The target is the HTH cro/C1-type domain-containing protein from Lactobacillus helveticus.

Target sequence: MNIGKKLKYLRLSLGLNRKQFAHGVVNETYLAYVENEEGKIRAKDLIAILNQNHLSIIAFLADFGNIQSDSFFMRIKQMMLFLIKMYKNCSN

Starting minibinder: DDMEKKILAVLGVIATFYIIVKNAKEEYVRDLIELGGEFLELAMEKNKMSEEQQKGFKKFFKTMMKLALKKKGLDADDYEDIFDNI

The two are predicted to dock like this:
Amino acid sequence: MNIGKKLKYLRLSLGLNRKQFAHGVVNETYLAYVENEEGKIRAKDLIAILNQNHLSIIAFLADFGNIQSDSFFMRIKQMMLFLIKMYKNCSN
Amino acid sequence: DDMEKKILAVLGVIATFYIIVKNAKEEYVRDLIELGGEFLELAMEKNKMSEEQQKGFKKFFKTMMKLALKKKGLDADDYEDIFDNI
């Protein structure tokens, strides 16, 4: 199962057809190809669709890791502290 | 300072996708790394990273994705085709 299938299930869970979900911000045929695993979703289009439907991109992505949203933000903060240290050390 | 905030924003994308890829089912990993590369590009463009900074962030992203693959018991060599495109 790829990202497009998860996007399809999200749309169906909202009771929306593709025209409603696309909000005219992405091509409806393109969305159908993505949902049927015939094409890959681009980051720009994913952001646009989710924003128009008032959905969190972070919550959508966190679902792939089976991570609760509050735990996900804590893990990001911890990783950011580690990455900042690595980035500063490599700059020297 | 404004440059530090911009660097943190780009590192935030790398951190986010490291955690996601490390914990995702194997069947999503290729798509998530590719998507992560696109999010990285958008973040670097939005934050006006220089060409040299972009080269560094791409190398760092790939290193972190390879680390995530290793943590999952996956062979990073099986994913070199998508890393070559980032």

All structures and outcomes here came from computer predictions, not from measurements.

## Design 1: E34W

E34W left predicted binding about level with the starting design, the first template. Glu34, on the binder's second helix, had formed a salt bridge with target Lys40, whereas tryptophan lay against Lys40, Ile41 and Arg42. The broader packing may have offset the lost charge pair.

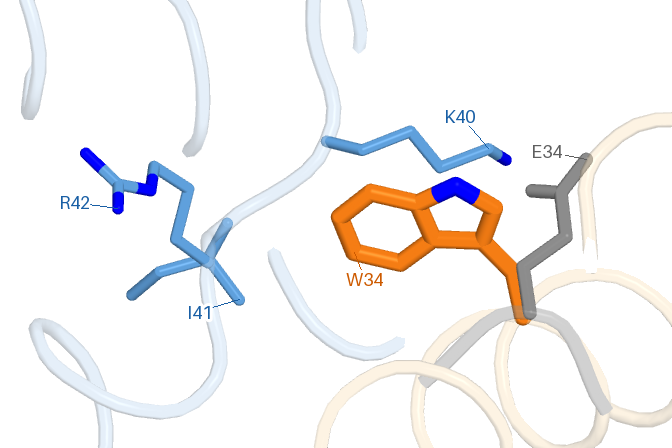
E34W beside target Lys40, Ile41 and Arg42, with the old side chain gray, the new one orange and target residues blue. Each close-up shows one of several predicted models, with close polar atoms joined by dashes; the text goes by what most predictions agree on, which may be fewer bonds.

## Design 2: L35V

With L35V, the binder was predicted to bind more weakly. Leu35, also on helix 2, had reached target Ile3, Ala43 and Leu46, but valine kept only Ile3. The shorter side chain probably left this hydrophobic patch underfilled.

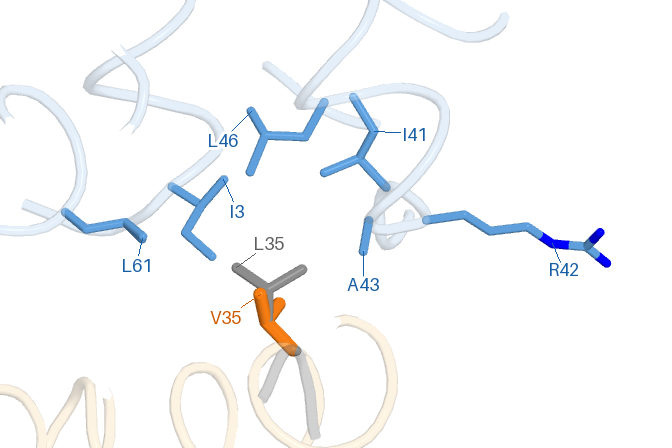
L35V with target Ile3, Ala43, Leu46 and their neighbors.

## Design 3: A24S

A24S made no real difference to predicted binding. In the loop between the binder's first two helices, alanine and serine both just grazed target Phe64 and Gly65, so the added hydroxyl apparently had little to gain or disturb.

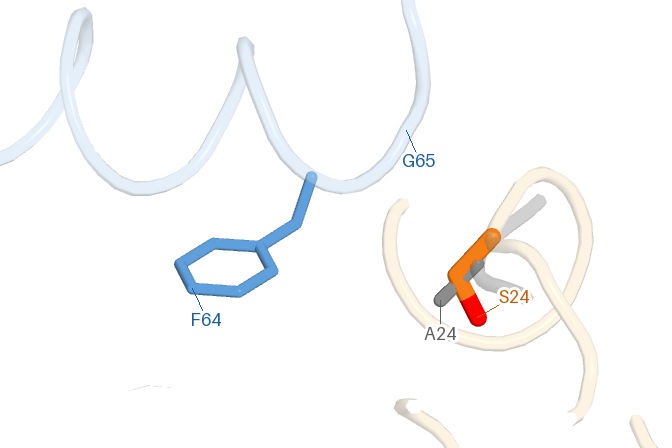
A24S near target Phe64 and Gly65.

## Design 4: I7P/F17L/E27D/M64I

The I7P/F17L/E27D/M64I design was predicted to bind far more weakly, and it could not be reliably placed on the target. In the template, Ile7 and Phe17 on helix 1 had met target Tyr87 and Leu61, Glu27 on helix 2 had brushed Met1, and Met64 on helix 3 had rested on Leu83. Proline disrupts helical hydrogen bonding and was a natural suspect, but no swap was tested alone.

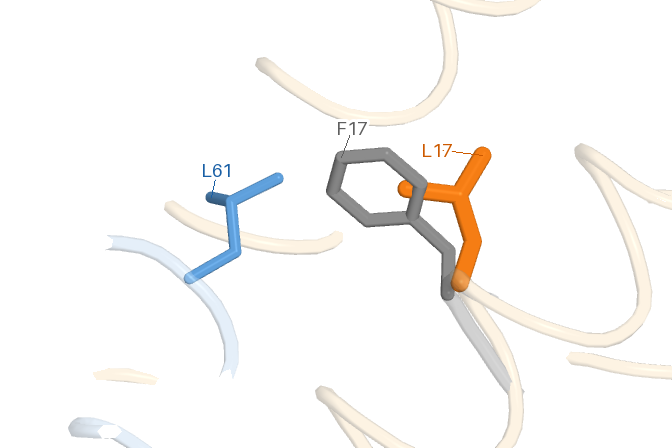
F17L near target Leu61, overlaid on the template's pose.

## Design 5: E27K

Predicted binding held steady with E27K. At the start of helix 2, glutamate had only skimmed target Met1, while lysine settled against it. Neither that contact nor the reversed charge seemed to matter much.

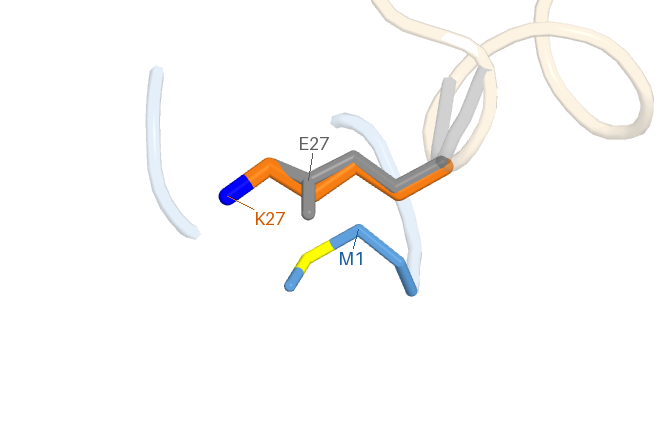
E27K next to target Met1.

## Design 6: E38A

E38A alone was predicted to make the binder bind far more weakly, leaving no trustworthy arrangement of the complex. Glu38 on helix 2 had lain along target Arg42 and hydrogen-bonded to the backbone of Ala43. Alanine's methyl group cannot make that bond, which suggested that the glutamate anchored this helix.

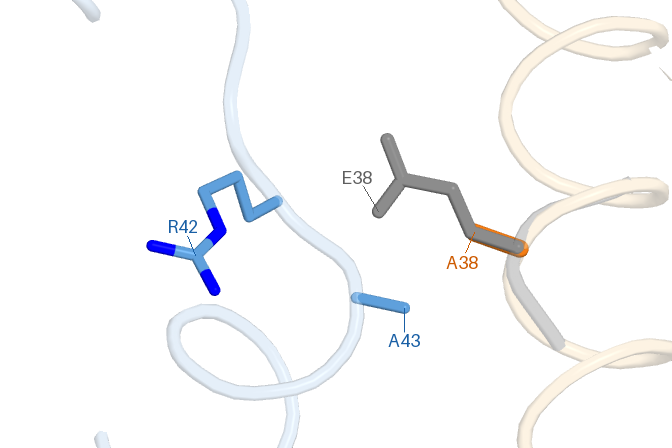
E38A near target Arg42 and Ala43, overlaid on the template's pose.

## Design 7: E27Y/L32F/E38L/F39Y

Four helix 2 swaps, E27Y/L32F/E38L/F39Y, gave a design predicted to bind much more weakly, with its position uncertain. Glu27 had been peripheral, but Leu32 had touched target Ile3 and Phe64, and Phe39 had covered Ala43, Ile47 and Ile57. Losing Glu38's hydrogen bond could have been enough, as with alanine, though the larger aromatics may also have crowded the interface.

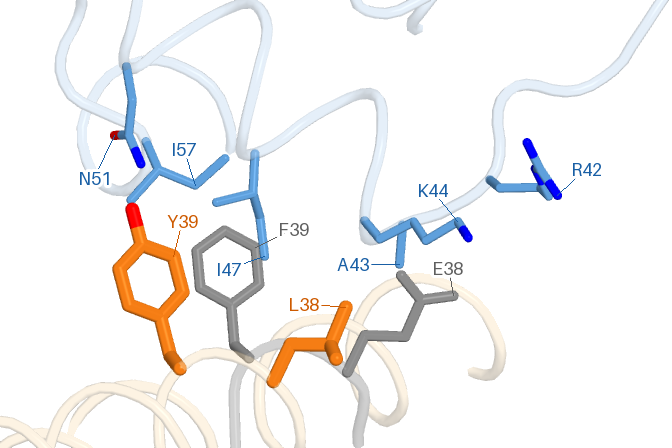
F39Y and E38L with target Arg42, Ala43, Ile47, Ile57 and their neighbors.

## Design 8: F60M

The F60M design was predicted to bind more tightly and became the template. On helix 3, methionine kept phenylalanine's contacts with target Leu83 and Met86 and added Tyr87. Nearby, binder Met64 gained target Met79 and Phe82, and binder Leu11 traded Tyr87 for Leu83. A flexible chain may have fitted this hydrophobic target helix better than a rigid ring.

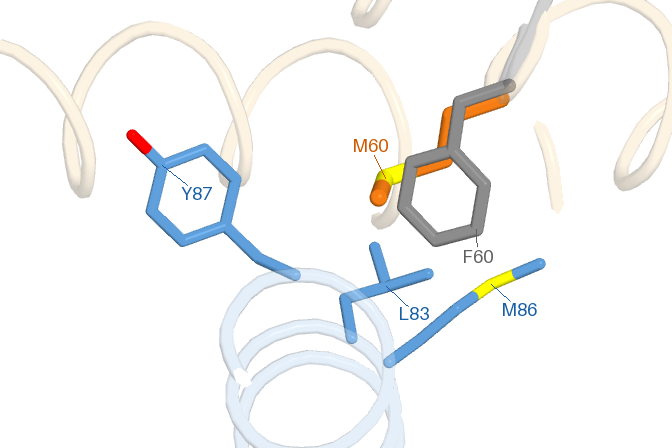
F60M against target Leu83, Met86 and Tyr87.

## Design 9: D77K

D77K was predicted to bind about as well as the template. Neither residue at this helix 4 position made lasting contact with the target, which probably explains the indifference to charge. Binder Glu34 picked up packing on target Lys40, without evident benefit.

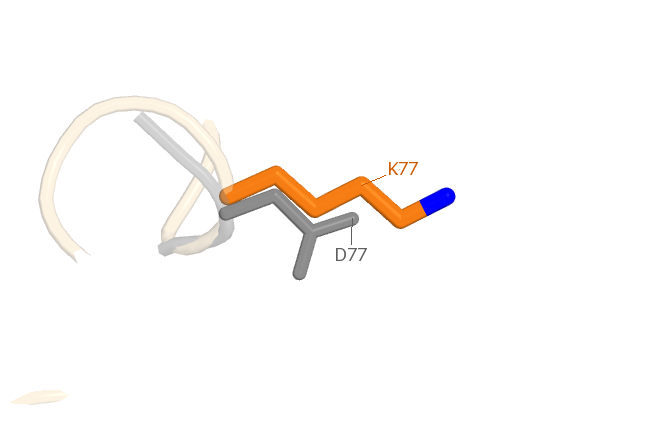
D77K, with no target residue close enough to draw.

## Design 10: L35F

After L35F, the binder was predicted to bind more weakly. Leucine had touched target Ile3 and Ala43 in this template, and phenylalanine added Leu46 and Leu61. However, binder Tyr28 lost target Lys6, and binder Phe39 lost Ala43. The ring may have nudged helix 2 out of place. Taken with valine, this suggested a site sized for leucine.

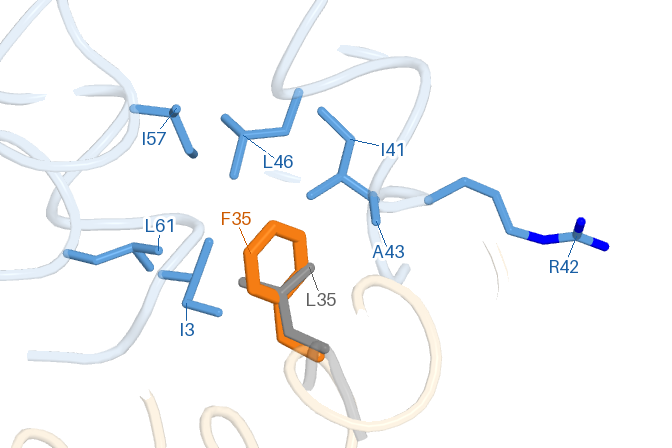
L35F among target Ile3, Ala43, Leu46, Leu61 and their neighbors.

## Design 11: G56I

G56I yielded a design predicted to bind more tightly, and it was carried forward. Gly56 on helix 3 had made no stable contact, whereas isoleucine reached target Tyr87, Cys90 and Ser91. Binder Leu11 regained Tyr87 and binder Gln53 hydrogen-bonded to it, although Thr16 and Ile19 lost target Ile76. Covering unused surface likely helped, and replacing glycine may also have steadied the helix.

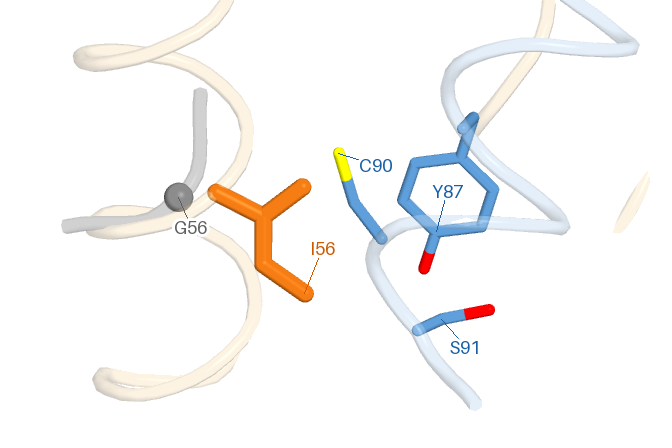
G56I against target Tyr87, Cys90 and Ser91.

## Design 12: M64Q

With M64Q, predicted binding stayed much the same. Met64 on helix 3 had touched target Met79, Phe82 and Leu83, and glutamine lost only Phe82. Its similar length apparently preserved enough packing despite the polar tip.

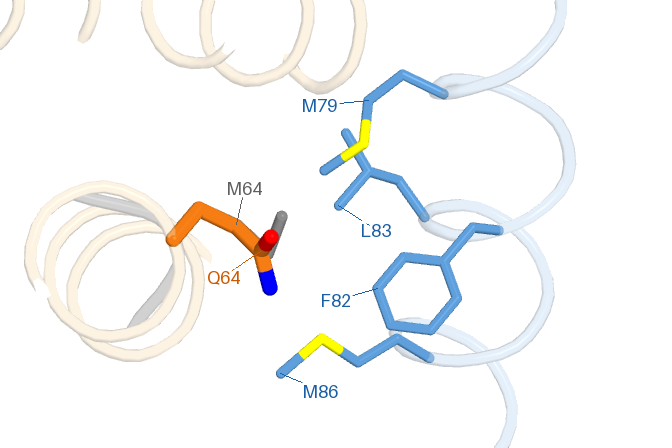
M64Q near target Met79, Phe82, Leu83 and Met86.

## Design 13: D2I/I20V/N23E/L67K

Combining D2I/I20V/N23E/L67K gave a new template, predicted to bind more tightly. At the end of helix 1, Glu23 kept asparagine's contacts with target Gly65 and Ile67, and also packed against Arg75 and formed a salt bridge with it. Val20 touched target Leu61 and Phe72 as isoleucine had, and binder Ile19 recovered target Ile76. Binder positions 2 and 67, on helices 1 and 3, had no persistent contacts before or after. The salt bridge was a plausible cause, but was never isolated.

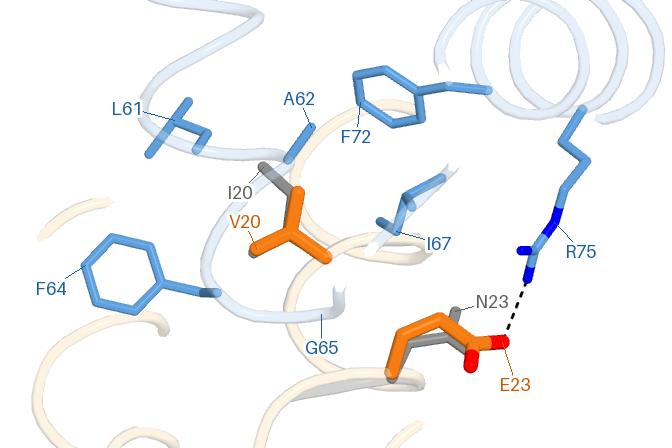
N23E and I20V with target Leu61, Gly65, Ile67, Phe72, Arg75 and their neighbors.

## Design 14: M64Q

On the new template, M64Q again left predicted binding essentially unchanged. Glutamine held target Met79 and Leu83 but let go of Phe82, and binder Glu23 lost target Gly65. The Phe82 contact thus looked dispensable in both backgrounds.

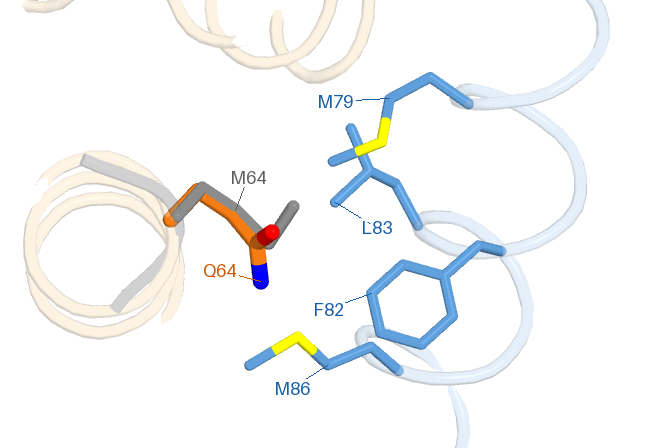
M64Q beside target Met79, Phe82, Leu83 and Met86.

## Design 15: A15R/K22Q/A24K/D31Q

With A15R/K22Q/A24K/D31Q, the binder was predicted to bind far more weakly, and no dependable binding mode emerged. On helix 1, Ala15 had nestled against target Met79 and Met80, and Lys22 had sat near the like-charged Arg75. Ala24 in the loop had touched target Phe64, and Asp31 on helix 2 had touched Ile3. A long, charged arginine between methionines seemed the likeliest problem, but the swaps could not be separated.

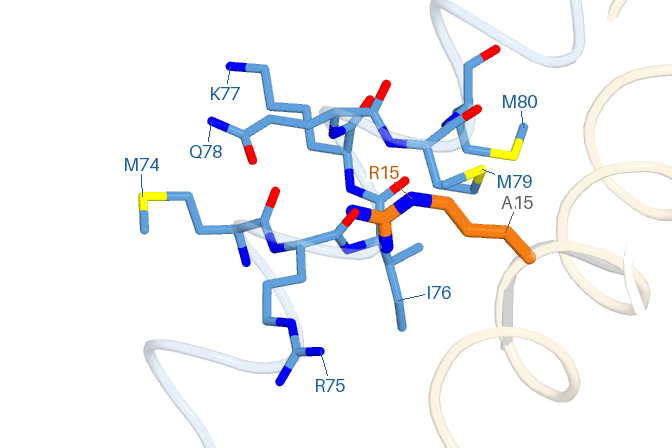
A15R near target Met79, Met80 and their neighbors, overlaid on the template's pose.

## Design 16: Y18Q

The single swap Y18Q was predicted to make the design bind much more weakly, with its placement unresolved. Tyr18 on helix 1 had leaned on target Met79, and aromatic rings pair well with methionine. That contact hardly explained so large an effect, so the ring may also have supported the binder's fold.

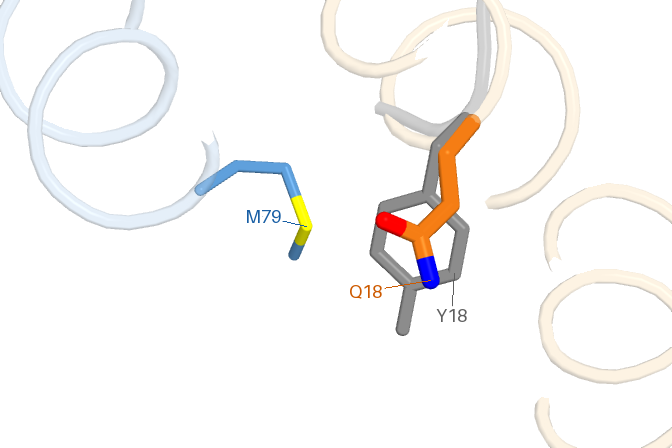
Y18Q near target Met79, overlaid on the template's pose.

## Design 17: V20I/L35Q/E38K/L42A

V20I/L35Q/E38K/L42A was predicted to bind far more weakly and had no convincing fit on the target. V20I merely restored a helix 1 residue that earlier templates had carried. On helix 2, glutamine brought polarity to Leu35's hydrophobic site, and alanine shortened Leu42, which had met target Ala43 and Lys44. Lysine replaced the hydrogen-bonding Glu38 with a positive charge beside target Arg42. Any of these three could have contributed.

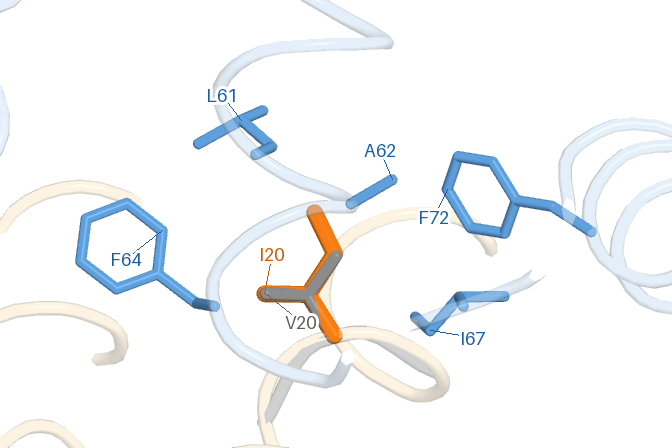
V20I near target Leu61, Phe72 and their neighbors, overlaid on the template's pose.

## Design 18: F39Y

The F39Y design was predicted to bind more weakly. On helix 2, tyrosine kept phenylalanine's contacts with target Ile47 and Ile57 but lost Ala43. Binder Glu27 gained packing and a backbone hydrogen bond with target Met1, which did not compensate. The hydroxyl was probably a poor match for such nonpolar surroundings.

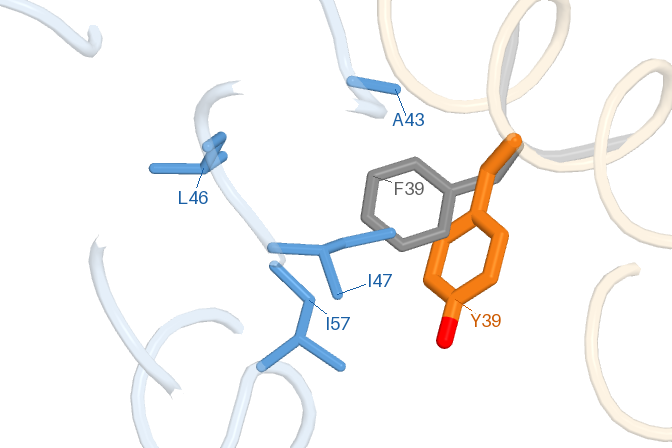
F39Y among target Ala43, Leu46, Ile47 and Ile57.

## What the predictions favored

Design 13 was the best overall, carrying D2I/I20V/N23E/G56I/F60M/L67K. It had a confidently modelled interface and was predicted to bind far more tightly than the starting design.

Final sequence: DIMEKKILAVLGVIATFYIVVKEAKEEYVRDLIELGGEFLELAMEKNKMSEEQQKIFKKMFKTMMKKALKKKGLDADDYEDIFDNI

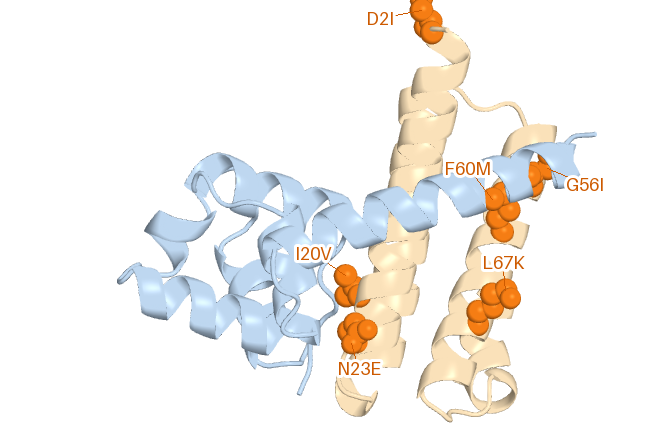
The final complex, with the target pale blue, the binder pale orange and side chains that differ from the start as orange spheres.

The predictions favored well-fitted hydrophobic coverage of the target helix running from Phe72 to Ser91. Binder helix 1 supplied Ile7, Leu8, Leu11, Ile14, Ala15, Tyr18 and Ile19, with direct evidence for keeping the tyrosine. Helix 3 did better with flexible methionine at 60 and with isoleucine at 56, reaching around target Tyr87.

On helix 2, the predictions favored leucine at 35 against target Ile3, Ala43 and Leu46, phenylalanine at 39 against Ile47 and Ile57, and glutamate at 38 to bond with the Ala43 backbone. Binder Glu23 paired with target Arg75 was a promising but unisolated feature. Binder positions 24, 27, 34, 64 and 77 tolerated the single swaps tried.

The changes to avoid were replacing Glu38, trading Tyr18 for glutamine, shrinking or enlarging Leu35, and adding a hydroxyl to Phe39. Proline within helix 1 and arginine at 15 were also suspect, though each appeared only alongside other swaps.